A tryptophan in a loop, with an aspartate close by and a helix and strands on either side, marks the surface explored here. It belongs to a stress responsive alpha-beta barrel protein from Alteromonas, and the binder is a largely helical minibinder of 94 residues. Every structure is a model, and computation, with no measurement, decides whether a change helps binding, hurts it or leaves it alone.

Target sequence: MTDIKRRQFVTSAGALASFAVLPASASSPSSLPSASAKSSSMKNSMLPPILHMVYFWLNNPGSNEDRAKLIAGLESLKAIPQIHSLHIGVPANTLKRDVIDNSFDVSELMFFESIEAQNEYQSHPIHKQFVEQCSDLWRKVIVRDSVSV

Starting binder: SFNEEMDKILEDFIEAYFESLEAFSRAFKENMKYLDKREKMYEKKLKFLLKDADNPNLQLEIEVTKRKLKRVKELKEQLKQIYKEGKEEARRRQ

This is the structural model for those sequences.
């Protein structure tokens, strides 16, 4: 359909200027107290000290397509340099035990060298784009942050 | 993207008017039903997120959800106004 036909409709219908897109305000107030956590390098092969664990429940838990889209979005986060390592998963088919919560649909586990690196991740444009593009896929998310002892 | 999807809904709806009044009316009903479902989804998600509104890990998702909800509500009003005016214009041309 050509732009000419759309313009003719708009002008003949009384110039629907109300179709103007509202300005997108991307102002994100983010002011976390910066606490420089100790960064102690343990012995070689030791994991970084900050663990960021995220569990997602899909709006459509039976949808393989939606799950794949969320996983692809999580893969895009690998371009963020502040992430030391990233594991993307689904409930494991391990032996059934009452203490195992397999109710989530997708999991994300990230290691960071410091709290500051995690803060930079949270404000990174690629992370913001992930939330914008993928948050419609899930109904619930749980986040757990921990530090190594 | 969300914004591209909302824009396409509006563009396709306007194009339906030029196809026929029947296509225009059908597109209105289908788009309003879809946008109603989307609006309810965002309202439910926002209610859930706001139970933990002080959680800094959720602030970006709260902001995004609020903005998308507002856009859907505004698009619904745009479609209603366009539908009313398009139906009136079609009558004048009959």
């Amino acid at each position: 359909m050509t732009d000419i036909k759309r313009r003719q409709f708009v002008t003949s219908a009384g110039a629907l200027a109300s179709f103007a897109v509202l300005p997108a305000s991307a102002s994100s107030p983010s002011s976390l107290p910066s606490a420089s956590a100790k960064s102690s390098s343990m012995k070689n092969s030791m994991l970084p000290p900050i663990l960021h664990m995220v569990y997602f429940w899909l709006n459509n838990p039976g949808s393989n397509e939606d799950r794949a889209k969320l996983i692809a979005g999580l893969e895009s986060l690998k371009a963020i340099p502040q992430i030391h390592s990233l594991h993307i998963g689904v409930p494991a088919n391990t032996l059934k035990r009452d203490v195992i919560d397999n109710s989530f649909d997708v999991s994300e586990l990230m290691f960071f060298e410091s709290i500051e690196a995690q803060n930079e991740y949270q404000s990174h444009p690629i992370h913001k784009q992930f939330v914008e593009q993928c948050s419609d896929l899930w109904r619930k998310v749980i986040v757990r942050d921990s530090v190594s002892v | 993207s969300f914004n591209e999807e909302m824009d396409k809904i509006l563009e396709d709806f306007i194009e339906a008017y030029f196809e026929s009044l029947e296509a225009f009316s059908r597109a209105f009903k289908e788009n309003m039903k879809y946008l109603d479902k989307r609006e309810k989804m965002y309202e439910k998600k926002l209610k859930f997120l706001l139970k933990d509104a002080d959680n800094p890990n959720l602030q970006l998702e709260i902001e995004v959800t609020k903005r998308k909800l507002k856009r859907v509500k505004e698009l619904k009003e745009q479609l209603k106004q366009i539908y009313k005016e398009g139906k009136e214009e079609a009558r004048r041309r009959q």

That tryptophan is the target's W138, and the aspartate is D136. The binder's second and third helices meet this region, while its first helix, the following loop and the far end of its third helix touch the target's N-terminal stretch. Every replacement is in the binder, and each mutant is built from and compared with the best design so far.

What happens with E63R and Q78N, both in the third helix? E63 has no lasting contact with the target, while Q78 rests against the target's F19. Predicted affinity is essentially unchanged, so the starting design stays. R63 finds no partner, and the shorter N78 loses F19, which suggests that this contact contributes little.

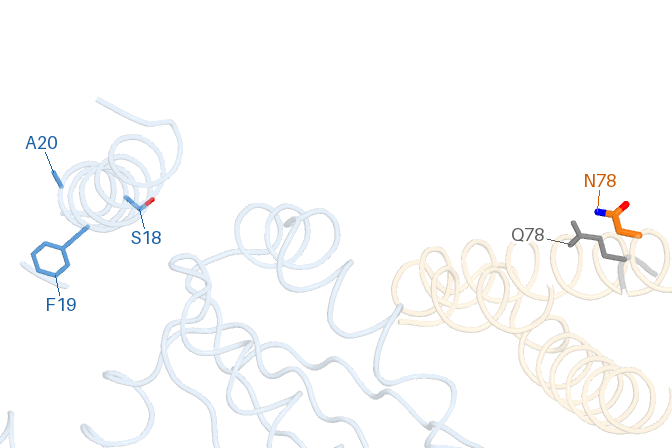
Q78N near the target's S18, F19 and A20, with the old side chain in gray, the new one in orange and target residues in blue. These views use one predicted model apiece and draw its polar contacts as dashes; the text counts only contacts that most of the models share.

How does a mutant with K45G, K68E, E74D and R92E fare? K45, in the second helix, lies against the target's W138 and hydrogen bonds to the backbone of S135 and W138. K68, in the third, bonds to the backbone of the target's E132 and forms a salt bridge with D136. E74 and R92 have no regular partners.

The predicted effect is strongly negative, and the mutant is dropped. It cannot be placed reliably on the target, so there are no new contacts to read. Glycine removes a side chain and tends to loosen a helix, and glutamate at 68 would face an acidic patch. Either could explain the loss, but the four replacements cannot be separated.

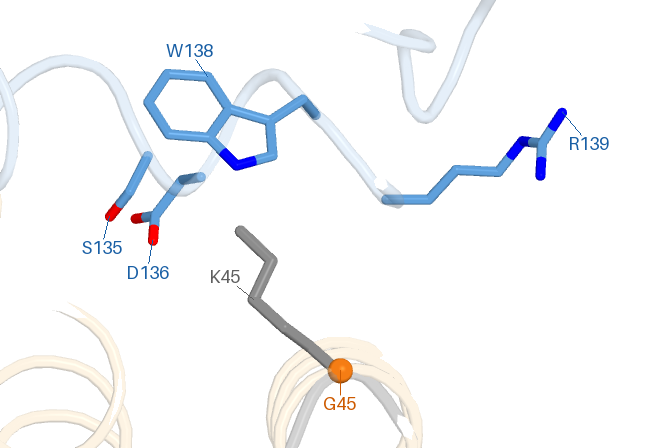
K45G, overlaid on the earlier design's pose, with the target's S135, D136, W138 and R139.

What do the aromatic replacements F48W and R93Y bring? F48, in the second helix, leans on the target's strand residue K140, and R93 is free near the binder's end. The modelled interaction holds about level, and neither is kept. Neither new ring settles on the target. Elsewhere, binder F18 gains the target's V10 as binder I14 loses F9. Ring contact with K140 appears dispensable.

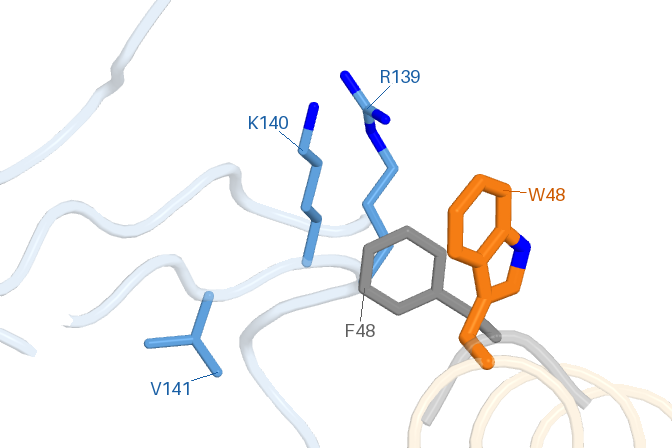
F48W beside the target's R139, K140 and V141.

What if one ring gains a hydroxyl and another loses one, through F18Y and Y42F? F18, in a loop, touches the target's K5, R6 and F9. Y42, in the second helix, lies against the target's D136 and hydrogen bonds to it.

Predicted affinity falls, and the pair is discarded. Y18 keeps its neighbours and adds a bond to the backbone of R6, while F42 still touches D136 but cannot bond to it. Binder M41 gains the target's N59, and binder I14 loses F9. The missing hydroxyl at 42 is the likeliest cost, since a carboxylate covered by a ring benefits from a hydrogen bond donor.

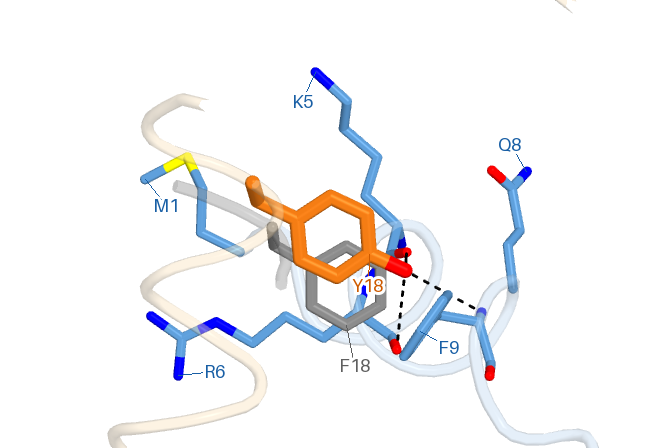
F18Y among the target's M1, K5, R6, Q8 and F9.

Where do N57S and E61Y, a turn apart in the third helix, lead? N57 touches the target's V143. E61 lies across the target's V131 and W138 and hydrogen bonds to the tryptophan. The modelled interaction gets much stronger, and this mutant becomes the best design so far.

S57 hydrogen bonds to the target's Q118 and D145. Y61 gives up the bond to W138 but covers V131, W138 and V141. Binder L58 now meets V143, and binder K68 adds a bond to S135. An aromatic ring probably suits this hydrophobic patch better than a charged carboxylate, and a small serine may let the helix sit closer. The two share the credit.

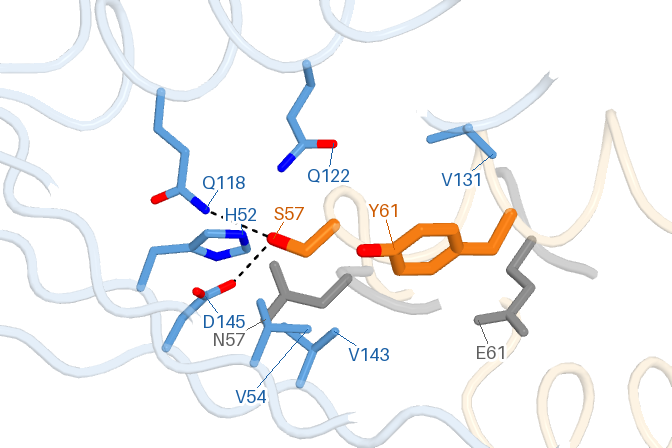
E61Y and N57S with the target's Q118, V131, V143, D145 and nearby residues.

How does that design respond to N3Q, E15K, K45E and F48M? In the first helix, N3 is unengaged and E15 forms a salt bridge with the target's R6. K45 bonds to the backbone of the target's S135 and W138 and touches R139, while F48 contacts K140 and I142.

The predicted effect is negative, so none is retained. The binder shifts, Q3 and K15 have no partners, and M48 keeps only K140. E45 hydrogen bonds to W138 but loses the lysine's link to S135. Backbone carbonyls need a donor, which lysine supplies and glutamate does not, so position 45 is a reasonable suspect, though the other replacements may contribute.

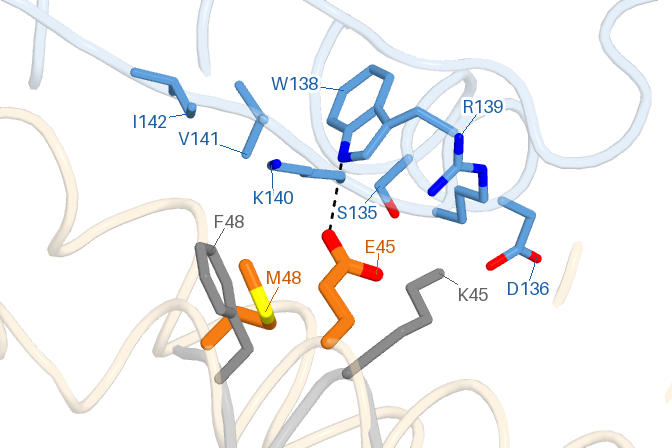
K45E and F48M along the target's S135, D136 and W138 through I142.

What comes of F48Q with L58M? F48 sits against the target's K140 and I142, and L58, in the third helix, against V143. Predicted affinity rises, and both replacements are carried forward. Q48 stays on K140 and hydrogen bonds to the backbone of the target's V141, while M58 keeps V143. An exposed strand backbone offers polar groups that an amide can pair with and a phenyl ring cannot. That may explain the gain, although a better fit from methionine is also possible.

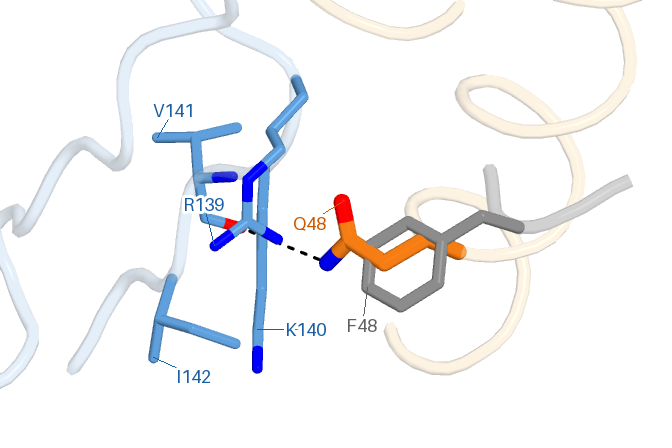
F48Q next to the target's R139, K140, V141 and I142.

Does added positive charge from Q59K and E77K matter? Both positions are in the third helix, and neither holds on to the target. The predicted effect is neutral, and the best design so far stands. The lysines also find no lasting partners, presumably leaving their charges to the solvent.

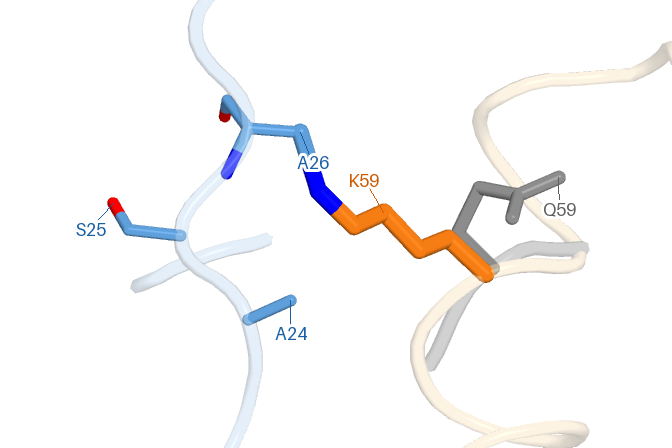
Q59K with the target's A24, S25 and A26.

What follows from R38Q, Y42R, S57Y and I82F? In the second helix, R38 forms a salt bridge with the target's D136, and Y42 hydrogen bonds to it. S57 bonds to the target's Q118 and D145 and touches V143, while I82, far along the third helix, grazes A15.

The modelled interaction gets weaker, and the mutant is set aside. Q38 lets go of D136 as R42 takes up a salt bridge with it. Y57 lies against the target's Q118, Q122 and D145 and bonds to N119, but loses the serine's bonds. F82 reaches F9. Binder L49 and K68 gain contact with W138 and D136, while binder I14 and L60 lose V10 and H127. The bulky ring at 57 may pry the helix away, or D136 may be better served by tyrosine at 42.

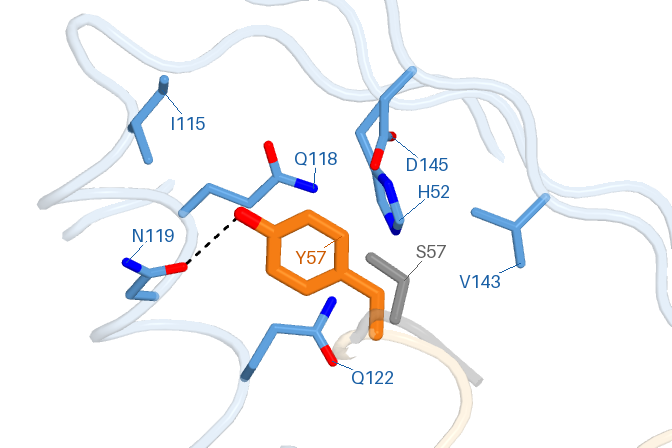
S57Y among the target's Q118, N119, Q122, V143 and D145.

How do F18L and K68F play out? F18 touches the target's M1, R6 and F9. K68 bonds to the target's S135 and the backbone of E132, and pairs with D136. Predicted affinity falls steeply, and both are dropped.

L18 keeps only R6, and F68 merely brushes E132 and S135. Binder Y42 no longer lies against D136, and binder E5 comes close to that like-charged residue. Phenylalanine can neither donate hydrogen bonds nor balance an acid, so losing the lysine is the more plausible cause.

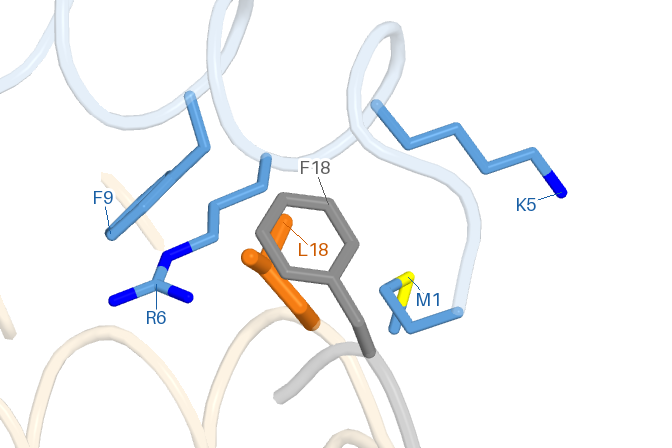
F18L beside the target's M1, K5, R6 and F9.

What is the result of N55K, M58Y, V64W and E89W? N55, in the loop before the third helix, skims the target's V143 and D145. M58 rests on the target's V143, V64 rests on V131, and E89 has no partner. The predicted effect is sharply negative, and the mutant goes no further. The model offers no trustworthy arrangement of the complex. Large rings at 58 and 64 may crowd a closely fitted helix face, but no single replacement can be blamed.

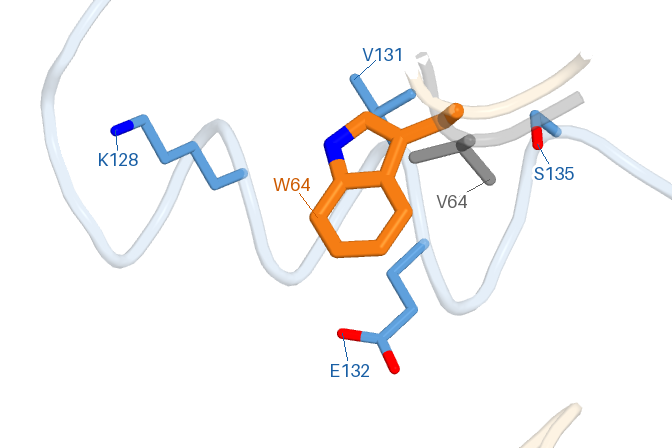
V64W with the target's K128, V131, E132 and S135.

What about L10I together with R67L? L10, in the first helix, makes no persistent target contact, and R67, in the third, forms a salt bridge with the target's E132. The modelled interaction becomes far weaker, so neither is adopted.

I10 touches the target's F19, L67 turns up against L22 and P23, and binder R93 meets K5. These contacts all involve the N-terminal stretch and apparently do not make up for the lost salt bridge. The branched isoleucine might also disturb the binder's own fold.

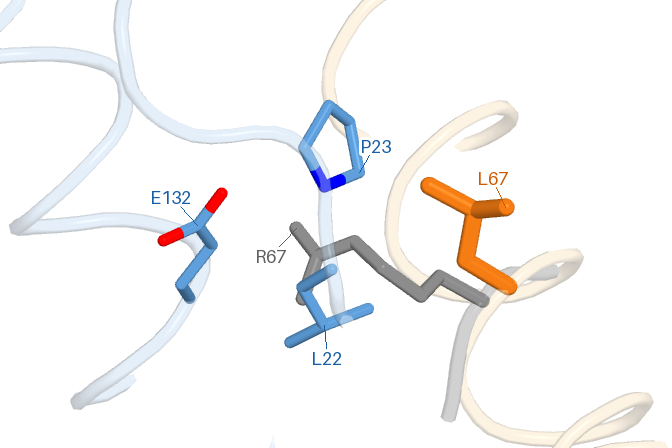
R67L with the target's L22, P23 and E132.

How do E15D, F18Y, M41F and E85Q compare? E15 pairs with the target's R6, and F18 touches M1, R6 and F9. M41, in the second helix, grazes the target's N59, and E85, in the third, touches A13. Predicted affinity stays about where it is, and the best design so far remains.

The binder shifts and D15 loses the salt bridge. Y18 touches R6 and bonds to its backbone, F41 lies on N59 and D136, and Q85 meets F9. Since F18Y is tolerated here, Y42F looks more responsible for the earlier loss, although the accompanying replacements differ.

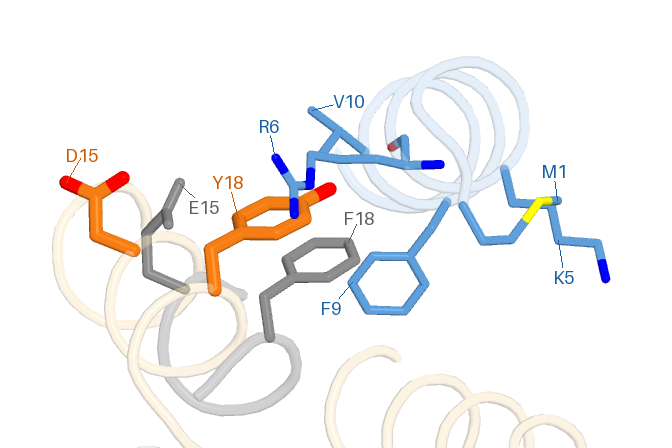
F18Y and E15D near the target's M1, K5, R6, F9 and V10.

What do F18H and E85M do? Again the old side chains touch the target's N-terminal stretch, F18 at M1, R6 and F9, and E85 at A13. There is no appreciable predicted effect, and the pair is left behind. The binder shifts, neither new residue holds the target, and binder I14 and Y17 lose V10 and F9. This region seems to add little, which also points toward K68F as the cause of the drop seen alongside F18L.

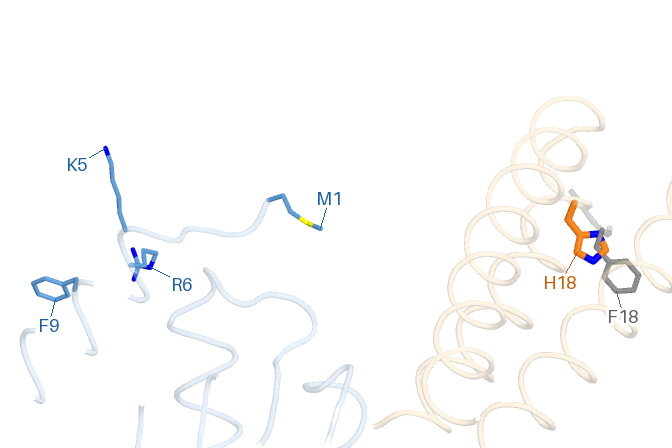
F18H with the target's M1, K5, R6 and F9.

How does a mutant carrying Y17P, Y34K, M41R and E89T behave? Y17, in a loop, rests against the target's F9, and M41 lightly touches N59. Y34, in the second helix, and E89 have no lasting partners. Predicted affinity rises, and all four are kept.

P17, K34 and T89 make no stable target contacts, and R41 still only grazes N59. Binder I14 loses V10, and binder F18 loses R6 and F9. The contacts do not explain the gain. Proline might stiffen the loop, or added positive charge might suit the acidic patch, but both are guesses.

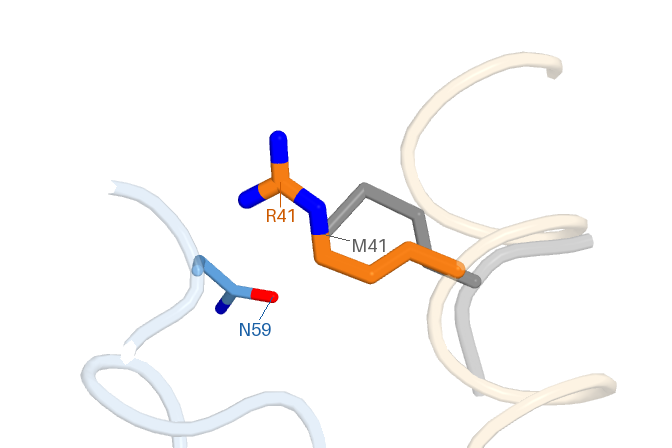
M41R beside the target's N59.

This mutant is the best overall, with a confidently modelled interface and much higher predicted affinity than the start. It carries Y17P, Y34K, M41R, F48Q, N57S, L58M, E61Y and E89T.

Final binder: SFNEEMDKILEDFIEAPFESLEAFSRAFKENMKKLDKREKRYEKKLKQLLKDADNPSMQLYIEVTKRKLKRVKELKEQLKQIYKEGKETARRRQ

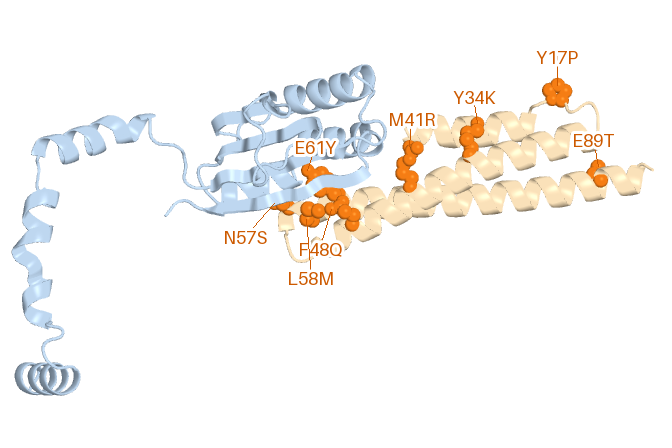
The final complex, with the target in pale blue, the binder in pale orange and side chains that differ from the start as orange spheres.

What, then, does this target want? With the caution that replacements always came in groups, the predictions favor a hydrophobic centre with a polar rim. At the centre, an aromatic side chain at binder position 61 covers the target's V131, W138 and V141. It is flanked by moderately sized aliphatic residues: binder M58 on V143, V64 on V131, and L60 on H127, K128 and V131.

On the rim, the target's stretch from E132 to W138 calls for positive charges and hydrogen bond donors, supplied by binder Y42, K45, R67 and K68. The predictions also favor a small hydroxyl at binder 57 for the target's Q118 and D145, and an amide at 48 for the backbone of V141. Binder D52 adds a salt bridge with the target's R144, though no mutant tests it.

The predictions argue against acids or glycine at 45, acids or rings at 68, losing the arginine at 67 or the hydroxyl at 42, and bulky aromatics at 57, 58 and 64. They give little reason to pursue the target's N-terminal stretch, where contacts can vanish with no apparent cost to predicted binding.